Reading a nanobody interface through its mutants

The starting design is a nanobody modelled against an anti-sigma factor antagonist from Acidimicrobiales. Every structure and binding effect described here comes from calculation, not measurement.

Target sequence: MSDELSRPALLDVTVDRGATSTTILLAGDLDPATAPTLAAAIDEVVADPTVDALVLDLAGLAFVDSSGLRAFVTAREALADRGTGLVLRNPSPNTRRLLDITGLGEIIAVE

Starting nanobody: QVQLQESGGGLVQAGGSLRLSCAASGNSFSDEAFGWYRQAPGKEREFVAAILEDGYTNYADSVKGRFTISRDNAKNTVYLQMNSLKPEDTAVYYCASDQSDYWGQGTQVTVSS

The two are predicted to dock like this:
Amino acid sequence: MSDELSRPALLDVTVDRGATSTTILLAGDLDPATAPTLAAAIDEVVADPTVDALVLDLAGLAFVDSSGLRAFVTAREALADRGTGLVLRNPSPNTRRLLDITGLGEIIAVE
Amino acid sequence: QVQLQESGGGLVQAGGSLRLSCAASGNSFSDEAFGWYRQAPGKEREFVAAILEDGYTNYADSVKGRFTISRDNAKNTVYLQMNSLKPEDTAVYYCASDQSDYWGQGTQVTVSS
């Protein structure tokens, strides 16, 4: 209740561009307040036609909920339209459970 | 933590329909993702369908076009409408949420030819 006066936990987004693949490293919380930050980073990758693969590295995610999963789905949909692959890498046990129960691991590659 | 109760199973002829319900308790229902799973005798539990808090749905290929998952946030209930049922759909059906660790007793669906 009193947490409305504090800032939500932040999401740090680091983009590591390779020759044909790009890795976005996520650290912190992925939730409705921070999902736009990830969406903006993904939009930048989608705007770059030289990227053949996008990896979302989840090792630093402390929290993700069902409302935060929408960014992953949106990324997959945007990248599928141009044939660019999407991989989720290093999910925590809690994140892996969320992907399993929603079936998203059936439609997005998880490593 | 949310508690889930499955219901609506039964015996039905092939080609028939059933609607399963998953009643959830708790005050965070609208923020949760839910899924349906099933397990036939001697087989591993498999994904059937899921619905995210914003209404996005995901289905296993084997049920796409025949099953529809939905949610009613006013009733804290998730539904699985199962149409054009086949004997292969015979299984115990379980619901789950991202906030629940349990696999309960489920609800039995039996499709006879």
């Amino acid at each position: 209740m009193s947490d409305e006066l504090s800032r939500p936990a932040l999401l740090d987004v680091t983009v590591d561009r390779g020759a044909t693949s790009t890795t976005i490293l996520l650290a912190g919380d992925l939730d409705p307040a921070t999902a736009p930050t990830l969406a903006a980073a993904i939009d930048e990758v989608v705007a770059d036609p030289t990227v053949d693969a996008l990896v979302l590295d989840l090792a630093g995610l402390a929290f993700v909920d069902s409302s935060g999963l929408r960014a992953f789905v949106t990324a997959r949909e945007a990248l599928a339209d141009r044939g660019t692959g999407l991989v989720l890498r290093n999910p925590s046990p809690n994140t892996r459970r969320l992907l399993d129960i929603t079936g998203l691991g059936e439609i997005i590659a998880v490593e | 933590q949310v508690q889930l109760q499955e219901s609506g199973g039964g015996l039905v002829q092939a080609g028939g329909s059933l609607r399963l319900s998953c009643a959830a308790s708790g005050n965070s229902f609208s923020d949760e993702a839910f899924g349906w799973y099933r397990q036939a005798p001697g087989k591993e539990r498999e994904f059937v369908a899921a619905i995210l808090e914003d209404g996005y749905t995901n289905y296993a290929d084997s049920v796409k076009g025949r099953f529809t998952i939905s949610r009613d946030n006013a009733k804290n209930t998730v539904y699985l409408q199962m149409n054009s049922l086949k004997p292969e759909d015979t299984a115990v059906y379980y619901c789950a949420s991202d906030q629940s660790d349990y696999w309960g007793q489920g609800t039995q669906v039996t499709v006879s030819s």

Residues are numbered sequentially along each chain, without an antibody numbering scheme. The nanobody's CDR2 loop lies against the target's helical residues Ser66, Leu69, Arg70 and Val73 and also touches target Thr102. Its CDR3 loop meets target Arg97, Leu98 and Ile101, while framework residues Tyr37 and Phe47 cover the target's stretch from Asp100 to Gly103. Salt bridges join binder Asp54 to target Arg70 and binder Asp101 to target Arg97.

Each mutant carries one replacement in the nanobody and is compared with the current lead, initially this design.

What does L52M, in CDR2, do?

Result: It is predicted to be neutral. Methionine keeps leucine's contacts with target Leu69 and Thr102 and reaches Ser66, while binder Tyr37 stops packing against target Ile101. A flexible hydrophobic chain of similar size seems an even trade, and Leu52 stays.

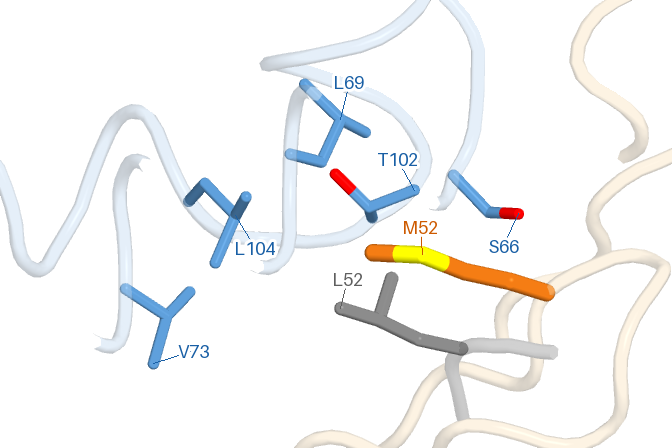
L52M near target Ser66, Leu69 and Thr102, with the old side chain gray, the new one orange and target residues blue. In every panel, a dashed line is a polar contact in that particular model; the text follows the consensus of the predictions, so the two can differ.

How does D98L, in CDR3, fare?

Result: The calculation favors it, and this mutant becomes the current lead. Aspartate sat against target Leu98 and Ile101; leucine rests on Ile101 and Thr102, and its backbone hydrogen-bonds to target Arg97. Removing a charge from a greasy patch probably explains the gain. Elsewhere, binder Leu52 shifts from target Thr102 to Arg70, and binder Asn58 meets target Leu104.

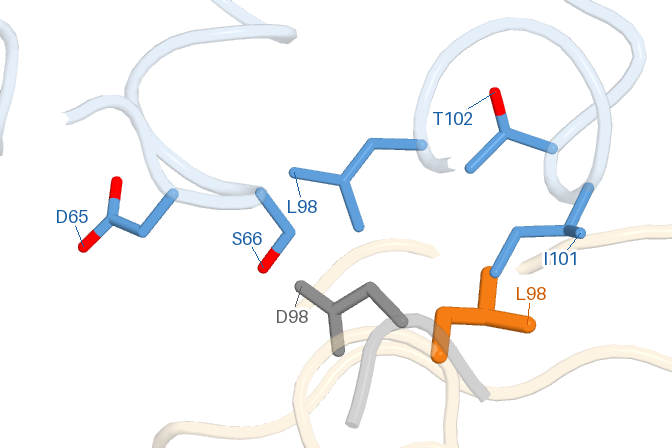
D98L with target Leu98, Ile101 and Thr102.

What happens with Q99E, next along CDR3?

Result: Predicted binding is essentially unchanged. Glutamine touches target Asp65 and Leu98 and makes a backbone hydrogen bond to Arg97. Glutamate stays beside Asp65 but hydrogen-bonds to Ser66 instead. The new bonding may be offset by bringing like charges together. Gln99 is kept.

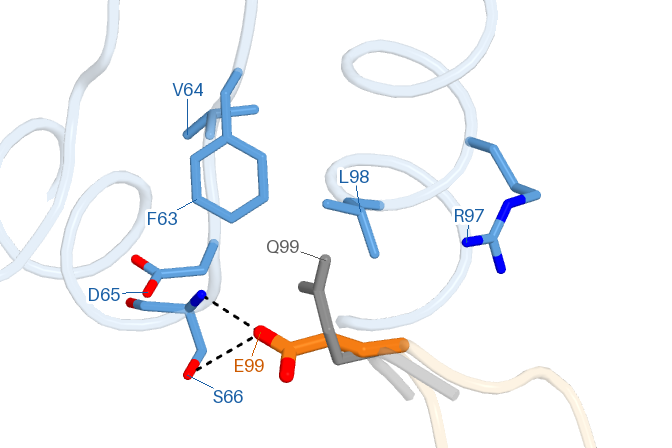
Q99E with target Asp65, Ser66, Arg97 and Leu98.

And S28N, in CDR1?

Result: This replacement is predicted to be neutral and is not adopted. Neither serine nor asparagine makes steady contact with the target, which likely explains the indifference, although CDR3 loses some contact with target Arg97.

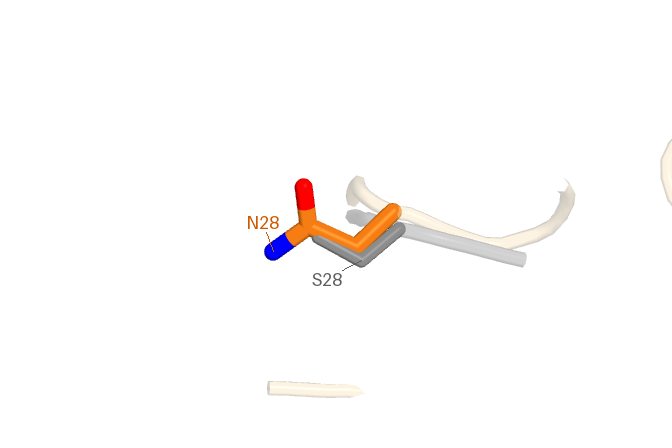
S28N, with no target residue close enough to be drawn.

What follows from L98F, an aromatic ring in CDR3?

Result: It is expected to hurt binding, so leucine remains. Phenylalanine retains the contacts with target Arg97, Ile101 and Thr102 and adds Leu69 and Leu98. Touching more need not mean fitting better, and the rigid ring may be too bulky here.

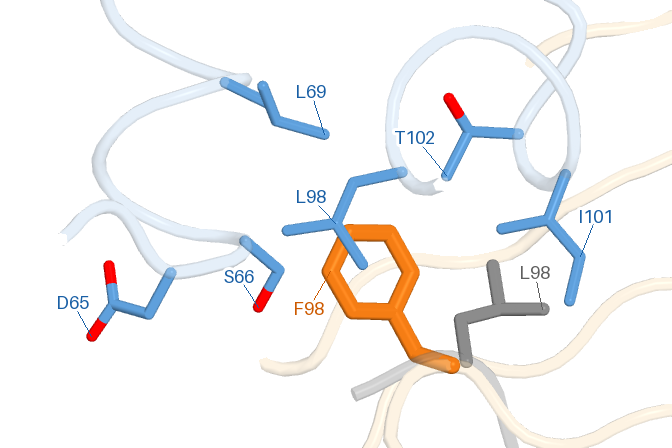
L98F with target Leu69, Leu98, Ile101 and Thr102.

How does Y56I affect CDR2?

Result: It is predicted to impair binding severely and is dropped. Tyrosine lies against target Arg70 and Val73, whereas the mutant yields no reliable bound model to inspect. A flat ring plausibly covers arginine's long side chain and the neighboring valine in a way that isoleucine cannot.

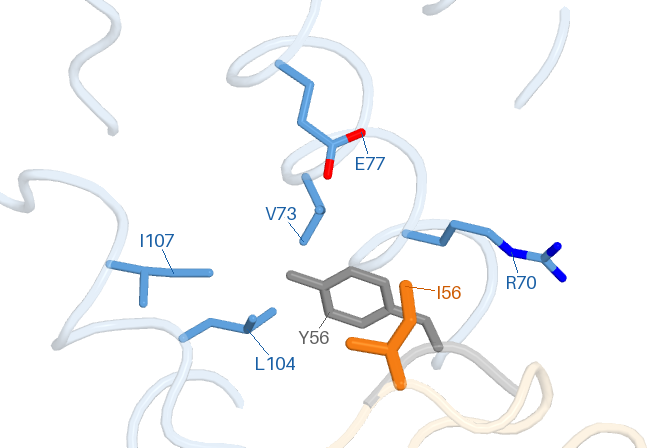
Y56I with target Arg70, Val73 and Glu77.

What about D54E, which lengthens an acidic side chain in CDR2?

Result: The calculation disfavors it, and Asp54 stays. Aspartate forms a salt bridge with target Arg70; glutamate merely rests against that residue. Binder Gln99 also loses its backbone bond to target Arg97. The charge is the same, so the longer chain presumably places it less well.

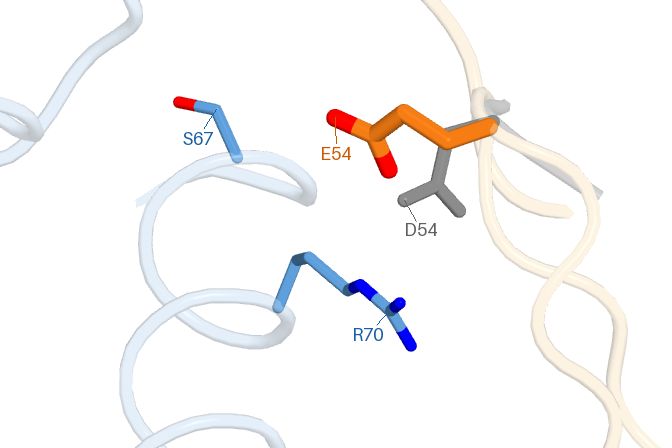
D54E with target Ser67 and Arg70.

Where does N58H, also in CDR2, lead?

Result: Binding is predicted to weaken, so Asn58 is retained. Asparagine hydrogen-bonds to the backbone of target Thr102 and touches Leu104. Histidine bonds to the Gly103 backbone instead and leans on Gly103, Leu104 and Ile107. The smaller amide may suit this backbone edge better.

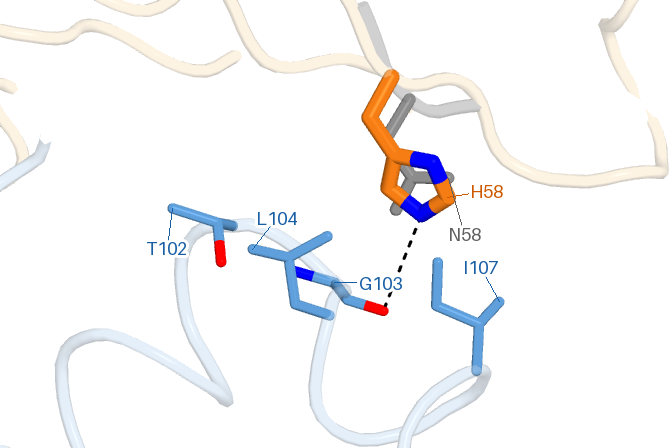
N58H with target Thr102, Gly103, Leu104 and Ile107.

What does the larger side chain of L52W do in CDR2?

Result: It is predicted to be deleterious and is set aside. Leucine touches target Arg70, while tryptophan spreads across Ser66, Leu69, Arg70 and Val73. Binder Tyr56 gains target Glu77, but binder Ala50, Asn58 and Leu98 lose contacts with target Thr102, Leu104 and Arg97, respectively. The bulk seems to dislodge other parts of the interface.

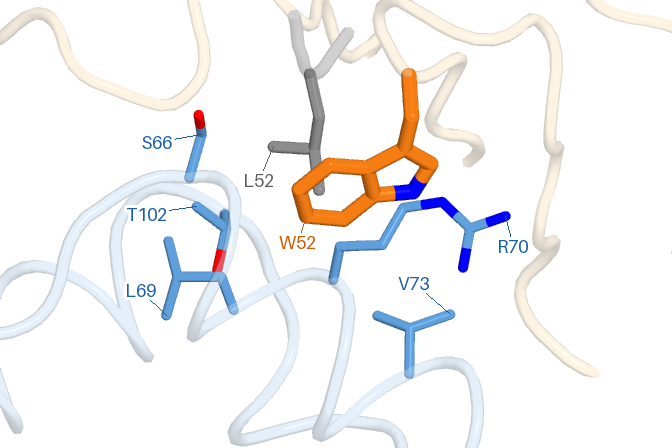
L52W with target Ser66, Leu69, Arg70 and Val73.

And the smaller side chain of L52V?

Result: The calculation strongly disfavors it, and Leu52 stays. Where leucine reached target Arg70, the valine mutant cannot be placed on the target with confidence. Given the methionine and tryptophan mutants, this position appears to need moderate size and more reach than valine offers.

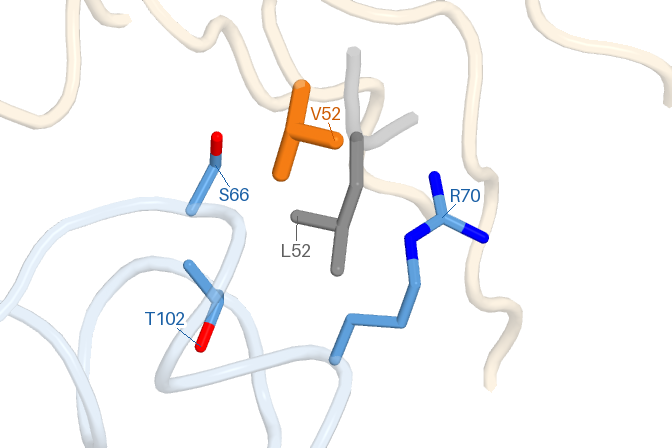
L52V with target Ser66, Arg70 and Thr102.

What comes of L98I, which moves a side-chain branch in CDR3?

Result: It is predicted to improve binding and becomes the current lead. Isoleucine sits on target Ile101 and Thr102 just as leucine did, while the backbone bonds from binder positions 98 and 99 to target Arg97 drop out of this model. The contacts do not explain the gain.

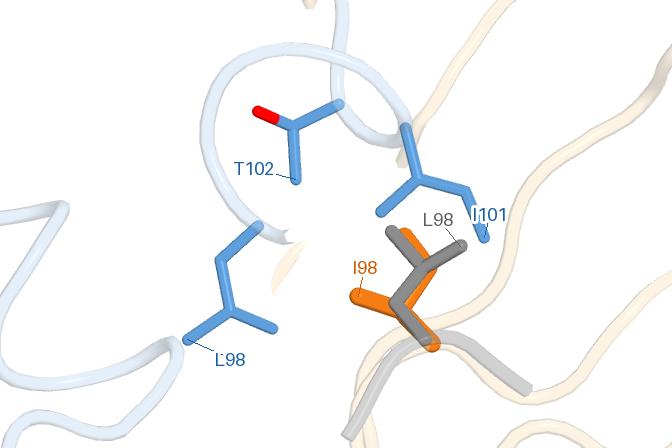
L98I with target Leu98, Ile101 and Thr102.

How does E53V, in CDR2, turn out?

Result: It is expected to help, and the current lead now carries both Val53 and Ile98. Glutamate hydrogen-bonded to target Ser66; valine packs against that serine and bonds to it through its own backbone. Binder Gln99 gains a hydrogen bond to the backbone of target Val64. A compact, uncharged side chain may let the loop settle closer.

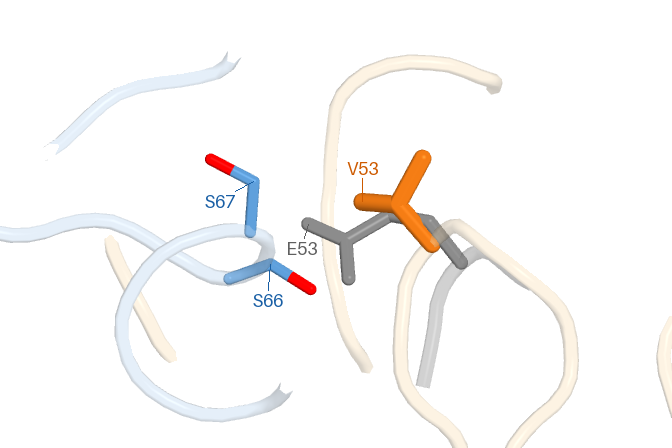
E53V with target Ser66 and Ser67.

What does I98F do in this version of CDR3?

Result: It is predicted to weaken binding sharply, so Ile98 remains. In the current lead, isoleucine shows the backbone bond to target Arg97 again and covers Ile101 and Thr102. Phenylalanine keeps the bond but leaves those residues for target Asp65, Ser66, Leu69 and Leu98. New contacts from binder Tyr37 and Ala96 do not compensate. Again, the ring seems too large for the site.

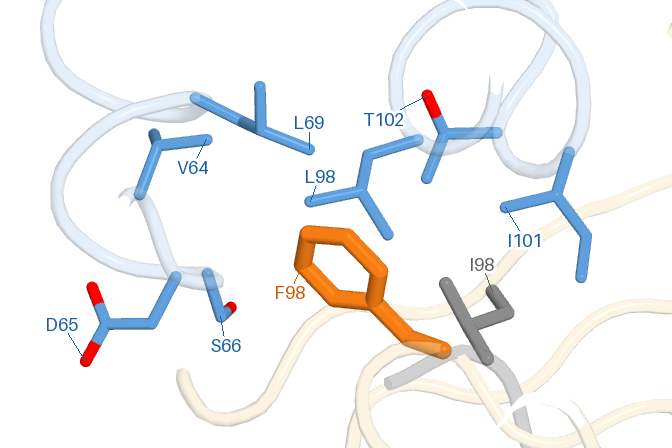
I98F with target Asp65, Ser66, Leu69, Leu98, Ile101 and Thr102.

What is the effect of Y56V in CDR2?

Result: It is expected to hurt badly and is discarded. Valine keeps tyrosine's contact with target Arg70 but loses Val73. Binder Val53 also releases target Ser66, and binder Asn58 releases Leu104. As with isoleucine, a branched aliphatic chain seems unable to replace a ring that may steady the whole loop.

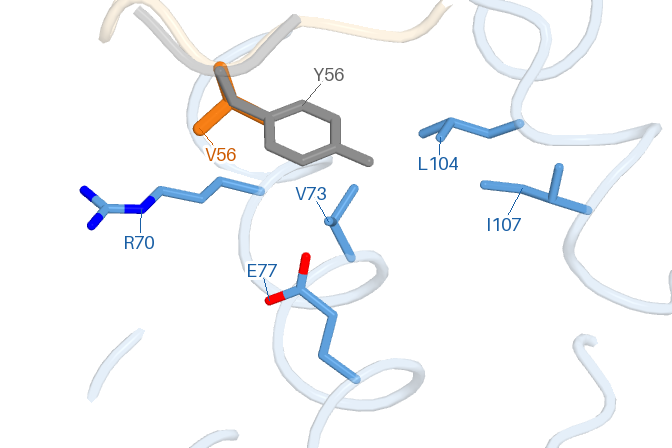
Y56V with target Arg70, Val73 and Leu104.

How about I98V, which trims the CDR3 side chain?

Result: The calculation sees little difference, and Ile98 is kept. Valine preserves the packing on target Ile101 and Thr102 and the backbone bond to Arg97. Evidently the smaller branched chain can cover this patch too.

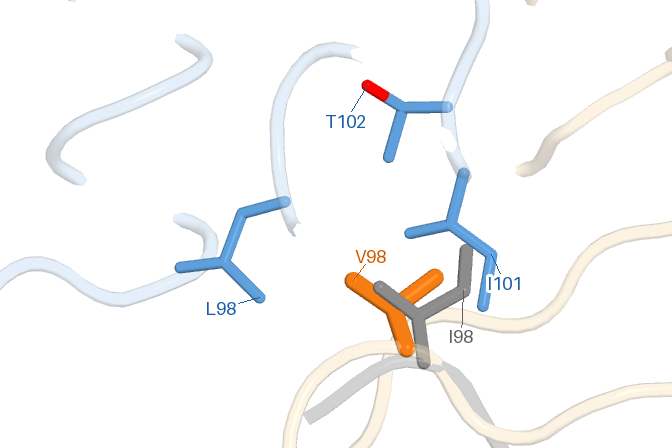
I98V with target Leu98, Ile101 and Thr102.

What happens when D54P puts proline into CDR2?

Result: It is predicted to be highly deleterious and is not carried forward. Aspartate both packs against target Arg70 and pairs with its charge, whereas proline only grazes it. Binder Leu52 slips from target Arg70 to Thr102, and binder Val53 and Asn58 lose packing. Losing the salt bridge, perhaps along with backbone flexibility, likely unsettles the loop.

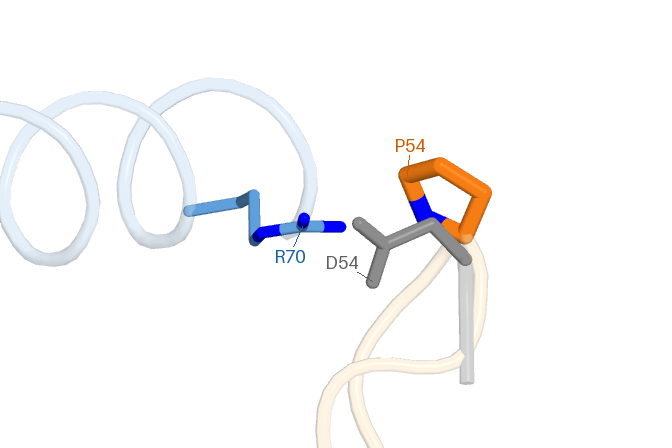
D54P with target Arg70.

What does D54I do at the same position?

Result: Predicted binding is greatly impaired, and Asp54 remains. No dependable complex emerges, and isoleucine has no charge with which to reproduce the salt bridge to target Arg70. Together with glutamate and proline, this suggests that both charge and short reach matter here.

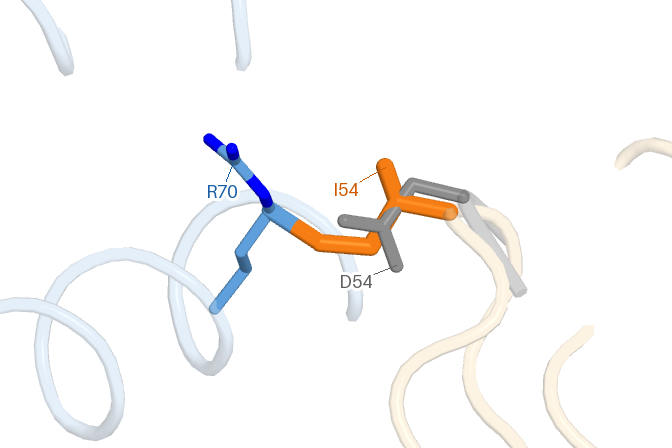
D54I with target Arg70.

The best design overall carries E53V and D98I, the latter reached by way of leucine. The calculation favors it strongly over the start and models its interface with confidence.

Final nanobody: QVQLQESGGGLVQAGGSLRLSCAASGNSFSDEAFGWYRQAPGKEREFVAAILVDGYTNYADSVKGRFTISRDNAKNTVYLQMNSLKPEDTAVYYCASIQSDYWGQGTQVTVSS

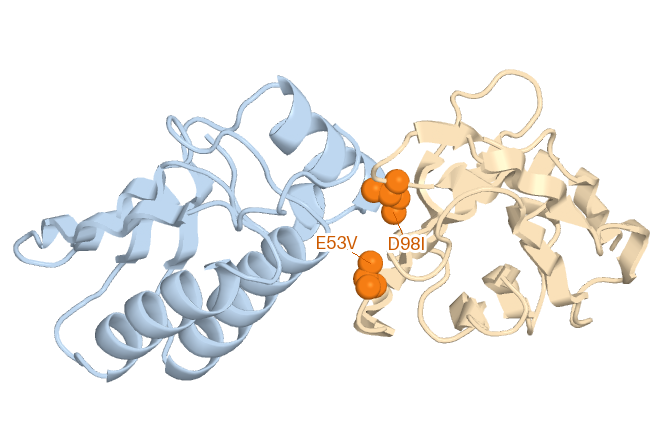
The final complex, with the target pale blue, the binder pale orange and side chains that differ from the start as orange spheres.

For this target, the predictions favor a medium-sized aliphatic side chain at binder position 98, isoleucine or valine, over target Ile101 and Thr102. Around target Arg70 they favor a short acid at binder position 54, a tyrosine at 56 that also covers target Val73, and a leucine-sized chain at 52. They prefer valine to glutamate at binder position 53, beside target Ser66, and asparagine to histidine at 58, against the backbone of target Thr102 and Gly103. Binder Tyr37, Phe47, Ala50 and Trp103 complete the packing around target Ile101 and Thr102, and binder Asp101 pairs with target Arg97, though none of these is tested by replacement.

The predictions argue against aspartate or phenylalanine at binder position 98, tryptophan or valine at 52, giving up the ring at 56, and lengthening or removing the acid at 54. They favor side chains sized to their sites over bulkier ones that simply touch more of the target.